# Reshaping a helical minibinder against a DUF7253 protein

The target is a DUF7253 domain-containing protein, named for a domain of unknown function, and the sequence shown may be one domain of it.

Target sequence: MARFYGIVGFGNTVEVRPGVMEDVIVEKPYYGDVLRPARSFEQGEKVISDVTASNRISVVADDYANENVFAIRFVEWKGVLWSVSNVEEQRPRLIFRLGEVYNGPRAPAPDSGDE

The binder is a 94-residue minibinder, and this is where it begins.

Starting design: SSAKEEKKARRSLLKEFRAKAEKLGLELEEYPEPKTLEAMYAFLYYLLDYIYYGPYEGEYNYKPSGLPYDKIGELLEEMLEKVRKEMEKQKKKQ

Here is the predicted structure of the unmutated complex.
């Protein structure tokens, strides 16, 4: 339950042919932990009809993730792709705050889309 | 296809890792099984970080005391290298 595994999507502009640039999504798997929701001094009395999801996801970053933090588009969690509203670096971890549902492009399936 | 070869190699490496980890008392059942060699690499890399630096503040999980963490670290480094080599081998077949 508190363990995390999911796909992180990175969007980068690459030259696919001489002079031709495309925004390409790279998807990579990460393990980590689901962190407690942020606590505040107001939680003891707060009544919220629509609590915004503020779950934080901690992953152990590899070199690719550390070099491409600025390119992160989404994190997969509970079968949903979530945009990332904030990324905090606490080496060797990256901590994502999840935002809205991500509806943008995905990486192509490997080999033939046989997934 | 190459996907079937990757799955076979991954399952073999996972079997080896689980057998060796069990002998050291490391419990792995709470973790989702990695579905690719890349995911297996991420799994082992996460475990290595966790044994050295975990748990972090705000985590629900704990790290059991009394395990031979120096030997677990050696196992994880060994398995990371084996998985890395297998990933390189699979890329050469592309």
């Amino acid at each position: 339950m508190a363990r995390f595994y999911g796909i992180v999507g990175f969007g980068n502009t690459v030259e696919v042919r001489p002079g031709v640039m495309e925004d390409v999504i790279v998807e990579k798997p990460y393990y980590g932990d689901v962190l407690r929701p942020a606590r505040s001094f107001e939680q003891g009395e707060k009544v919220i009809s629509d609590v915004t999801a503020s779950n934080r996801i901690s992953v152990v970053a590899d070199d690719y993730a550390n070099e491409n933090v600025f390119a992160i588009r989404f994190v997969e969690w509970k079968g949903v792709l979530w945009s990332v509203s904030n990324v905090e670096e606490q080496r060797p971890r990256l901590i994502f705050r999840l935002g809205e549902v991500y509806n943008g492009p995905r990486a192509p399936a490997p080999d033939s889309g046989d997934e | 296809s190459s996907a079937k070869e990757e799955k076979k190699a991954r399952r073999s490496l996972l079997k080896e890792f689980r057998a060796k980890a069990e002998k050291l008392g490391l419990e792995l059942e709470e973790y989702p099984e990695p579905k690719t060699l890349e995911a297996m690499y991420a799994f082992l890399y996460y475990l290595l970080d966790y044994i050295y630096y975990g748990p972090y503040e705000g985590e629900y999980n704990y790290k059991p005391s009394g395990l031979p963490y120096d030997k677990i670290g050696e196992l994880l480094e060994e398995m990371l290298e084996k998985v890395r080599k297998e990933m390189e081998k699979q890329k050469k077949k592309q």

The site on the target is mostly a face of strands with loops at its edges. It mixes positive residues (Arg3, Lys28, Arg93), negative ones (Asp33, Asp62) and flatter, greasier ones (Tyr5, Pro29, Tyr31, Leu35, Val60, Pro92). The starting binder covers it with its second helix and the loops on either side. In the helix, the binder's Tyr46 sits among the target's Tyr31, Gly32, Asp33 and Val60 and hydrogen-bonds to Arg3 and Asp33. In the loop before it, the binder's Glu30 pairs with the target's Arg3.

The structures and binding outcomes below are all computed; none has been measured. Each step applies its swaps to the best design so far, which changes only when a result says so.

## Step 1: Ala39→Leu/Tyr56→Arg

Binder residue 39 lies in the second helix, and residue 56 in the loop after it. What happens when the first becomes leucine and the second arginine?

Result: The pair comes out far behind in the prediction, and the starting design stays. Ala39 had packed on the target's Tyr5 and Pro29, and Tyr56 on its Arg93. With the swaps, the model finds no placement it trusts, so the new contacts can't be read. One plausible inference is that Arg56 brings a positive charge towards the target's positive Arg93. The swaps came together, so neither can be singled out.

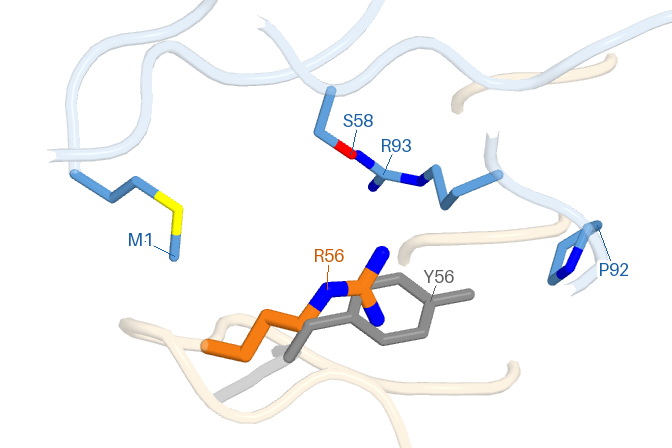
Close-up of Tyr56→Arg, with the old side chain in gray, the new one in orange and target residues including Pro92 and Arg93 in blue. Each close-up shows one of several predicted models, with close polar atoms joined by dashes; the text follows the consensus of the predictions, so the two can differ.

## Step 2: Tyr45→Lys/Tyr50→Glu

Both positions are in the second helix. How does the binder fare when two tyrosines give way to a positive and a negative side chain?

Result: This version is more likely to bind, by the model, and both swaps are carried forward. Tyr45 had packed on the target's Val60, whereas Lys45 lies against Asp62. Tyr50 had made only slight contact with Arg3 and Arg93; Glu50 forms a salt bridge with Arg3, though it also sits near the like-charged Asp33. The binder shifts on the target, and Gly58 loses its backbone hydrogen bonding with Arg36. The likely gain, as an inference, is opposite charges meeting at both positions.

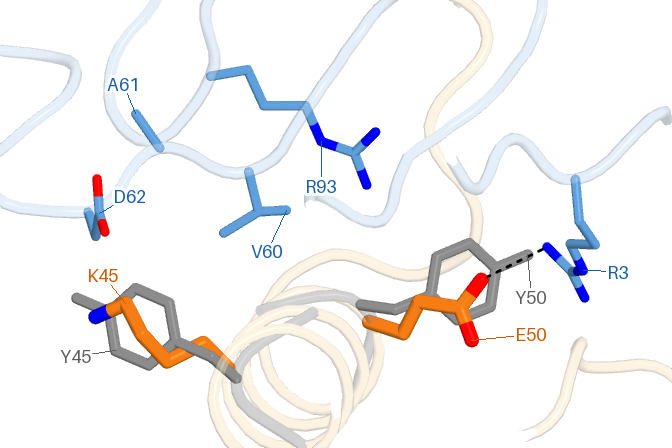
Close-up of Tyr45→Lys and Tyr50→Glu, with target residues including Arg3, Asp62 and Arg93.

## Step 3: Phe43→His/Tyr46→Lys

Staying in the second helix, what if Phe43 becomes histidine and Tyr46 becomes lysine?

Result: Predicted affinity is far lower, and the best design so far is kept. Phe43 had packed on the target's Tyr31. Tyr46 had packed on Tyr31, Gly32, Asp33 and Val60 while hydrogen-bonding to Arg3 and Asp33. The model can't place the changed binder reliably. Lysine has no aromatic ring to replace the one lost at 46, which may be part of the reason, but the histidine swap is not separated from it.

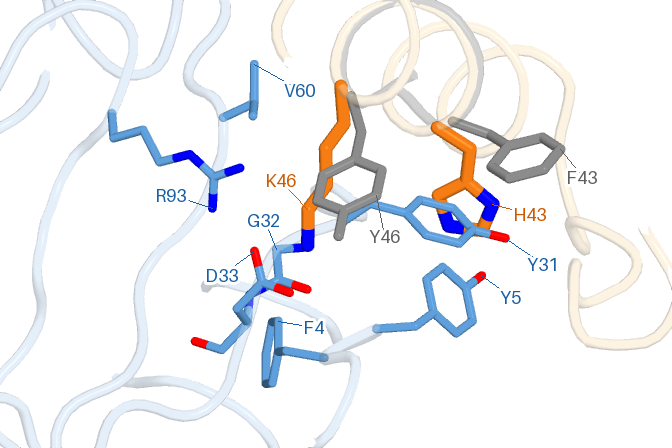
Close-up of Tyr46→Lys and Phe43→His laid onto the earlier design's pose, with target residues including Tyr31, Asp33 and Val60.

## Step 4: Glu30→Ile/Glu33→Asp

Now the loop before the second helix. Does the complex tolerate isoleucine at 30 together with a shorter acid at 33?

Result: The swaps are predicted to destabilize the complex severely, and they are dropped. In the current pose Glu30 only grazes the target's Arg3, and Glu33 only grazes Tyr31, yet the model loses its grip on where the binder sits. Isoleucine removes a negative charge near a positive residue, a possible cause; Asp33 on the binder at least keeps its charge.

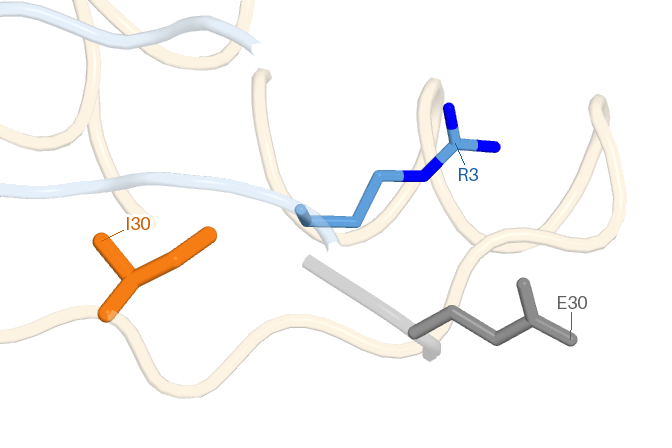
Close-up of Glu30→Ile laid onto the earlier design's pose, with the target's Arg3.

## Step 5: Glu30→Leu/Thr36→Val

The same loop again: what do leucine at 30 and valine at 36 do?

Result: By the model, this binder is much less likely to bind, so the best design so far stands. The old contacts were light, Glu30 against the target's Arg3 and Thr36 against Pro29. No dependable arrangement emerges for the new ones. Leucine, like isoleucine, cannot offer Arg3 a negative charge, which fits the outcome, although the valine may also contribute.

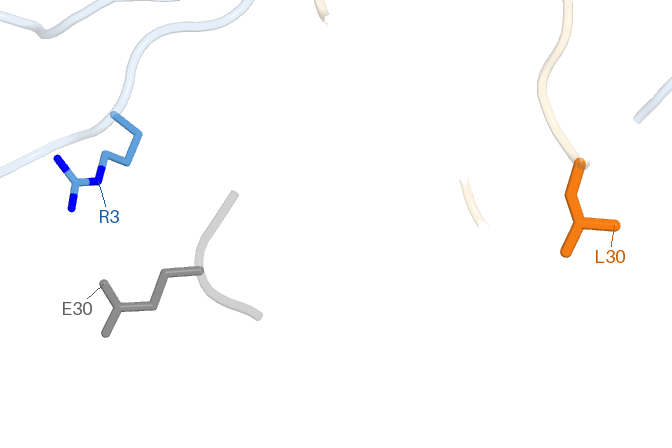
Close-up of Glu30→Leu laid onto the earlier design's pose, with the target's Arg3.

## Step 6: Ala39→Ile/Lys45→Ile

Two isoleucines enter the second helix, one replacing a small residue and one a charged residue. Where does that leave the design?

Result: Far behind, according to the prediction, and neither swap is kept. Ala39 had nestled on the target's Tyr5 and Pro29, and Lys45 had lain against Asp62. Afterwards the binder's position is too uncertain to interpret. Isoleucine is much bulkier than alanine, so crowding at 39 is a reasonable inference; the lost charge at 45 is an unseparated alternative.

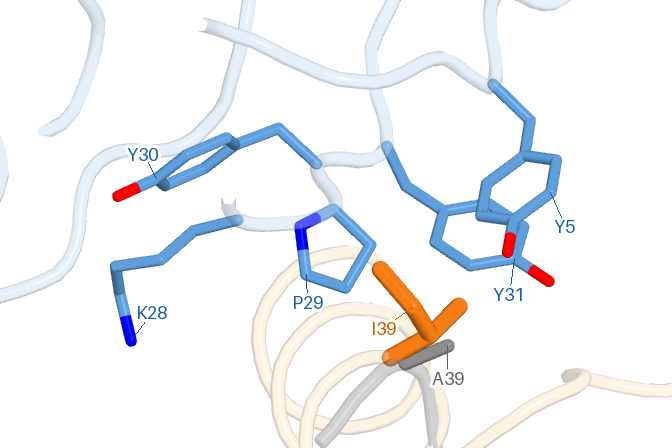
Close-up of Ala39→Ile laid onto the earlier design's pose, with target residues including Tyr5, Pro29 and Tyr31.

## Step 7: Arg10→Glu/Phe43→Ala

Residue 10 is in the first helix, and residue 43 in the second. What follows from reversing a charge at one and trimming a ring at the other?

Result: The modelled interaction gets weaker, and the best design so far is unchanged. Position 10 has no steady contact with the target before or after. Ala43 still packs on the target's Tyr31, as Phe43 did, and the binder keeps a readable pose. Alanine has far less surface to lay against that tyrosine, which may explain the drop, though the pairing leaves this unproven.

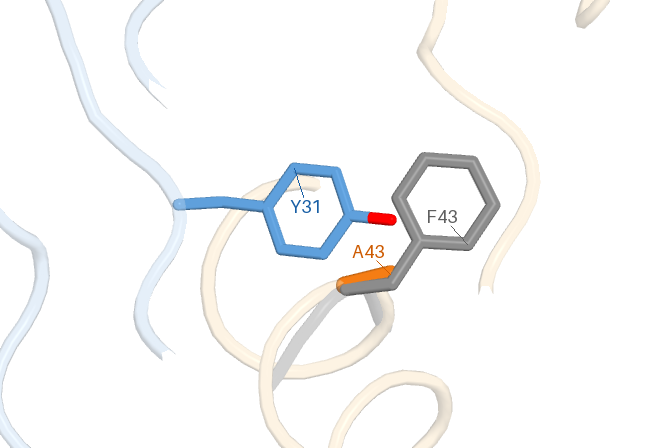
Close-up of Phe43→Ala, with the target's Tyr31.

## Step 8: Glu38→Asp/Lys45→Glu

In the second helix, one acid is shortened and one base becomes an acid. Is the binder better or worse for it?

Result: It comes out behind in the prediction, and both swaps are set aside. Glu38 had formed a salt bridge with the target's Lys28 and packed on Pro29; Asp38 keeps only the packing on Pro29. Lys45 had packed on Asp62, while Glu45 makes only glancing contact with Val60 and Asp62. Placing a negative side chain beside the negative Asp62 is a likely handicap, but the change at 38 may share the blame.

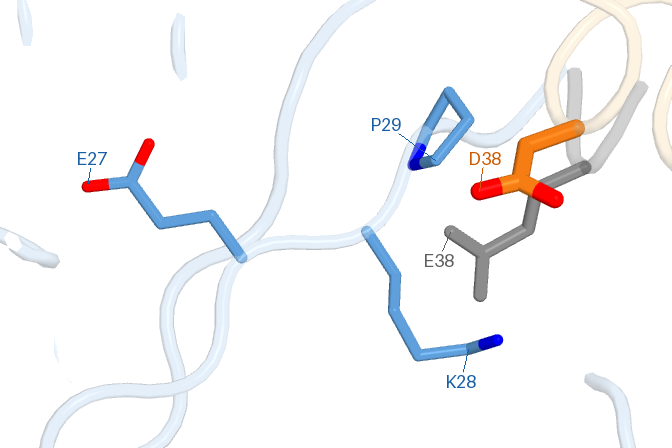
Close-up of Glu38→Asp, with the target's Glu27, Lys28 and Pro29.

## Step 9: Lys7→Arg/Gln90→Ile

These positions are in the first and third helices. Does exchanging one positive residue for another, and a polar residue for a greasy one, matter?

Result: Yes, predicted affinity is higher, and both swaps join the best design so far. The contacts don't explain why. Lys7 had a salt bridge with the target's Asp114, but Arg7 shows no steady contact in this model, and position 90 touches nothing on the target with either residue.

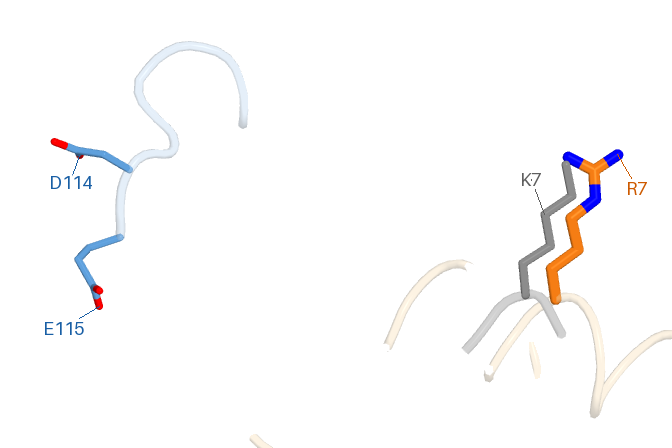
Close-up of Lys7→Arg, with the target's Asp114 and Glu115.

## Step 10: Glu38→Leu/Glu50→Ala

Here two acids leave the second helix, replaced by leucine and alanine. How does the complex respond?

Result: The prediction puts this variant behind, and the acids stay. Leu38 packs on the target's Lys28 and Pro29, but the salt bridge Glu38 made with Lys28 is gone. Glu50 had sat near the like-charged Asp33, and Ala50 touches nothing steadily. Nearby, the binder's Tyr46 gains packing on Arg93 but loses its hydrogen bond to Arg3. That lost polar contact may be what costs the design, though the cause can't be assigned to either swap.

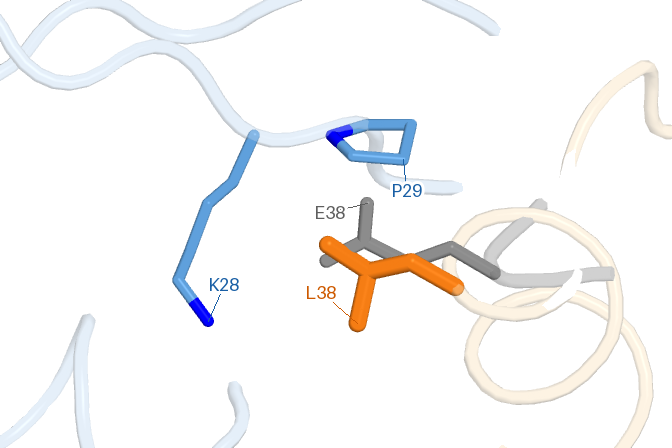
Close-up of Glu38→Leu, with the target's Lys28 and Pro29.

## Step 11: Ala42→Val/Asp49→Ser

Still in the second helix, what do a slightly larger residue at 42 and an uncharged one at 49 bring?

Result: The modelled interaction gets much weaker, and the best design so far holds. Val42 packs on the target's Pro29 and Tyr30, which Ala42 had only brushed. Ser49 still packs on Val60 but gives up Asp49's salt bridge with Arg93. Elsewhere Glu30 gains packing on Arg3, while Lys45 no longer packs on Asp62, nor Tyr46 on Asp33. The added bulk at 42 may disturb these neighbors, an inference the paired swaps can't confirm.

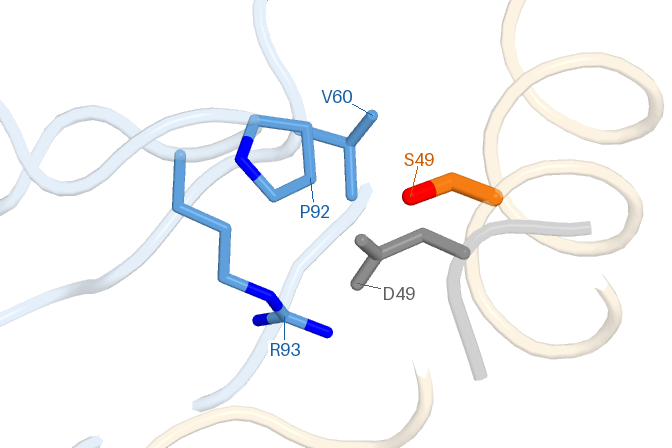
Close-up of Asp49→Ser, with the target's Val60, Pro92 and Arg93.

## Step 12: Pro34→Tyr/Tyr56→Gln

The loops on both sides of the second helix change here. What does a tyrosine in one and a glutamine in the other do?

Result: The swaps are predicted to destabilize the complex greatly, and they go no further. Tyr34 packs on the target's Tyr31, which Pro34 had scarcely reached. Gln56 has no steady contact, whereas Tyr56 had packed on Leu35. The first loop also loses Glu30's salt bridge with Arg3, along with Pro32's packing on Tyr5 and its backbone hydrogen bond to Tyr31. Polar glutamine is a poor match for greasy Leu35, a partial explanation at most.

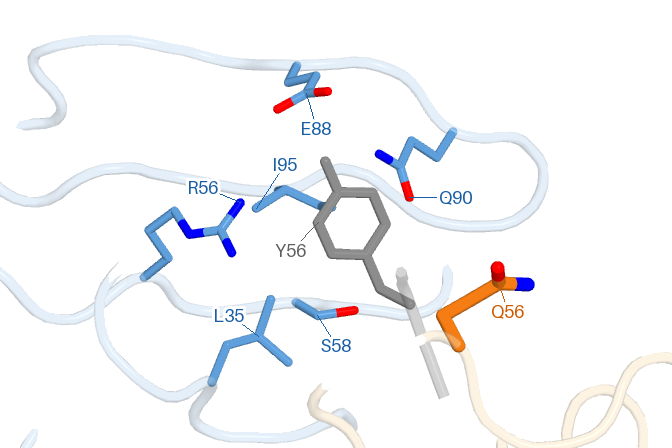
Close-up of Tyr56→Gln, with target residues including Leu35, Ser58 and Gln90.

## Step 13: Ala39→Leu/Phe43→Ile

What if two neighboring turns of the second helix carry leucine at 39 and isoleucine at 43?

Result: This binder is far less likely to bind, by the model, and the best design so far remains. Ala39 had packed on the target's Tyr5 and Pro29, and Phe43 on Tyr31. The modelled complex loses any firm arrangement. Leucine's extra bulk at 39 may be too much for the space there, while the loss of the ring at 43 could also count.

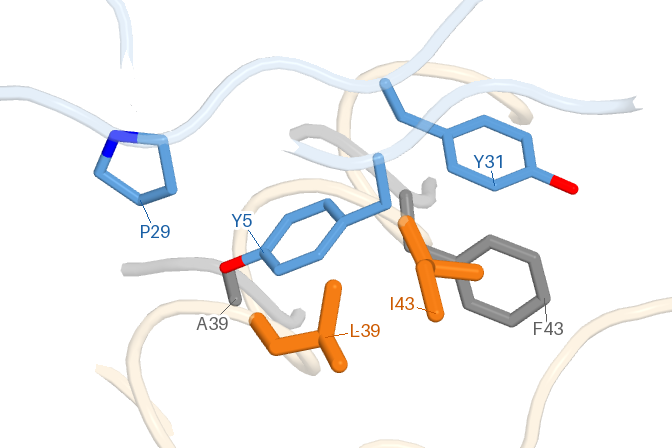
Close-up of Ala39→Leu and Phe43→Ile, with the target's Tyr5, Pro29 and Tyr31.

## Step 14: Asp49→Thr/Tyr56→Pro

Residue 49 is near the end of the second helix, and 56 is in the loop beyond. How do threonine and proline perform there?

Result: They are predicted to stabilize the complex, and both are carried forward. Thr49 packs on the target's Val60 and Pro92, in exchange for Asp49's salt bridge with Arg93. Pro56 packs on Leu35 and Arg93, where Tyr56 had packed on Leu35 alone. Gly54 gains a backbone hydrogen bond to Arg93, and Glu59 packs on Met1 and Leu35. The broader nonpolar contact probably helps, but the two swaps share the credit.

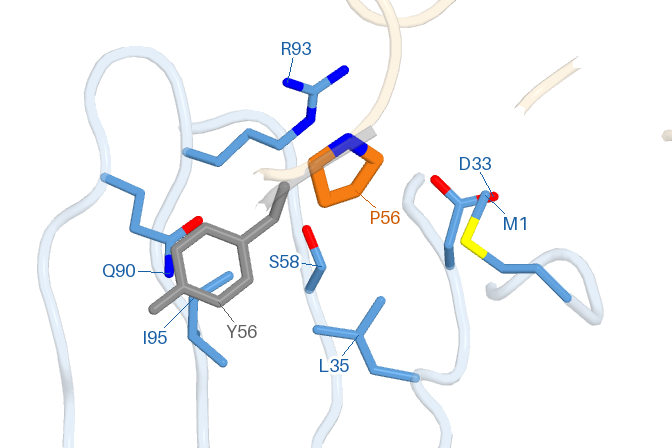
Close-up of Tyr56→Pro, with target residues including Leu35, Gln90 and Arg93.

## Step 15: Glu30→Arg/Tyr46→Pro

One swap reverses a charge in the first loop; the other puts proline within the second helix. Can the complex absorb both?

Result: Predicted affinity falls a long way, and the best design so far is retained. Glu30 had a salt bridge with the target's Arg3, and Tyr46 had its broad packing and hydrogen bonds to Arg3 and Asp33. The model offers no trustworthy pose in their place. Proline tends to disrupt helices, a likely problem at 46, but arginine facing Arg3 could be harmful too.

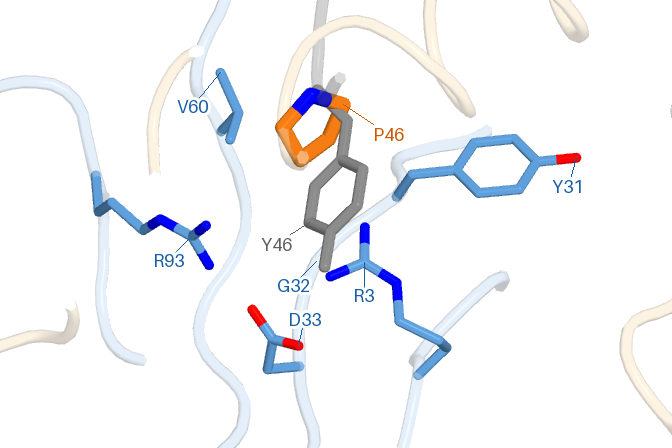
Close-up of Tyr46→Pro laid onto the earlier design's pose, with target residues including Arg3, Tyr31 and Asp33.

## Step 16: Glu38→Leu/Asn61→Met

Leucine goes into the second helix and methionine into the loop after it. Does the balance move?

Result: Hardly at all: the prediction is about level, and the best design so far is not replaced. Leu38 packs on the target's Lys28 and Pro29 but forfeits Glu38's salt bridge with Lys28. Asn61 had only skimmed Met1 and Arg3, and Met61 has no steady contact. The added greasy packing may roughly offset the lost charge pairing.

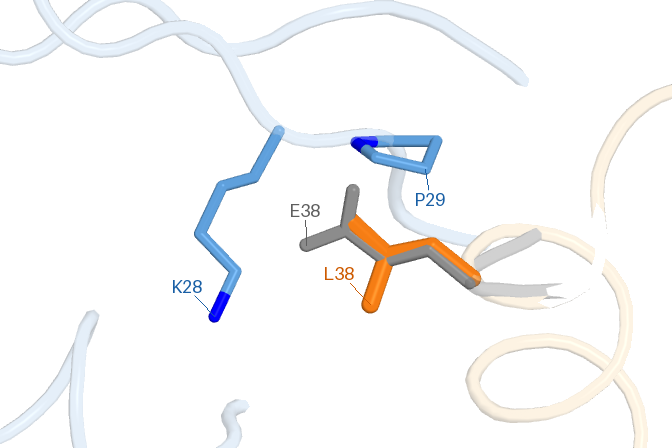
Close-up of Glu38→Leu, with the target's Lys28 and Pro29.

## Step 17: Arg18→Glu/Asn61→Asp

Finally for these positions, what do two new acids do, one in the first helix and one in the late loop?

Result: The modelled binding is essentially unchanged, and the swaps are not adopted. Residue 18 has no steady target contact in either form. Asn61's faint touch on the target's Met1 and Arg3 disappears with Asp61. A small effect is unsurprising where so little contact exists to begin with.

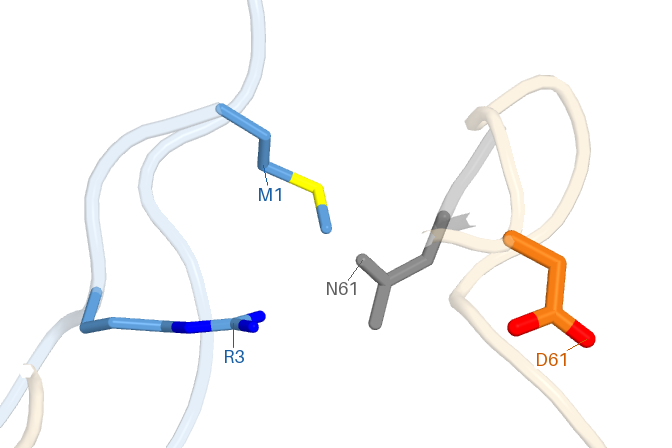
Close-up of Asn61→Asp, with the target's Met1 and Arg3.

## The design that emerges

The overall best is the design from step 14. It carries Lys7→Arg, Tyr45→Lys, Asp49→Thr, Tyr50→Glu, Tyr56→Pro and Gln90→Ile, and its predicted binding is far better than the starting design's.

Final design: SSAKEERKARRSLLKEFRAKAEKLGLELEEYPEPKTLEAMYAFLKYLLTEIYYGPPEGEYNYKPSGLPYDKIGELLEEMLEKVRKEMEKIKKKQ

In its confidently modelled interface, Arg7's side chain hydrogen-bonds to the backbone of the target's Asp114, and Glu50 forms a salt bridge with Arg93.

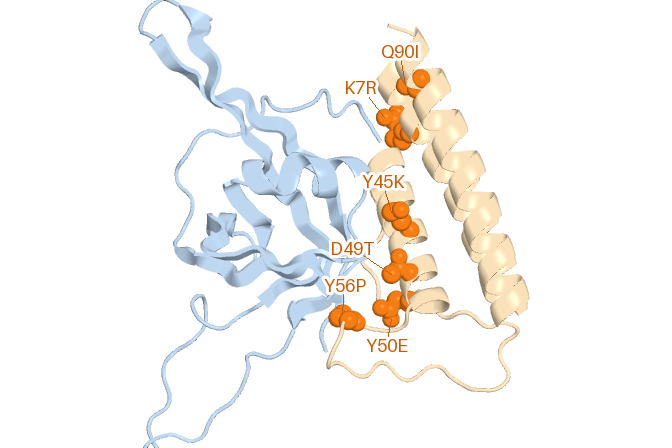
The whole final complex, with the target in pale blue, the binder in pale orange and the side chains that differ from the start as orange spheres.

## What this target wants from a binder

The predictions favor a second helix that presents an aromatic, hydrogen-bonding side chain at 46, where tyrosine meets Arg3, Asp33 and the surface around Tyr31. Position 43 seems to want a large aromatic such as phenylalanine against Tyr31; alanine, histidine and isoleucine all fall behind, though always with a partner swap. Position 39 favors small alanine beside Tyr5 and Pro29, since every pair that enlarges it fares far worse.

Charge should complement the target. An acid at 30 suits Arg3, and lysine at 45 suits Asp62. Glutamate at 50 can meet Arg3 or Arg93 but lies near Asp33, so its value is less clear. Position 38 looks more forgiving: leucine is level in one pairing and behind in another.

Towards the end of the helix and just beyond, threonine at 49 and proline at 56 work as a pair, giving compact contact with Val60, Pro92, Leu35 and Arg93. Their separate shares are unknown. Arginine or glutamine at 56 appears in pairs that fare far worse.

The predictions therefore advise against bulk at 39, proline at 46, losing the acid at 30, and placing an acid opposite Asp62. Positions 18 and 61 seem to matter little, and the gain that came with the swaps at 7 and 90 remains unexplained.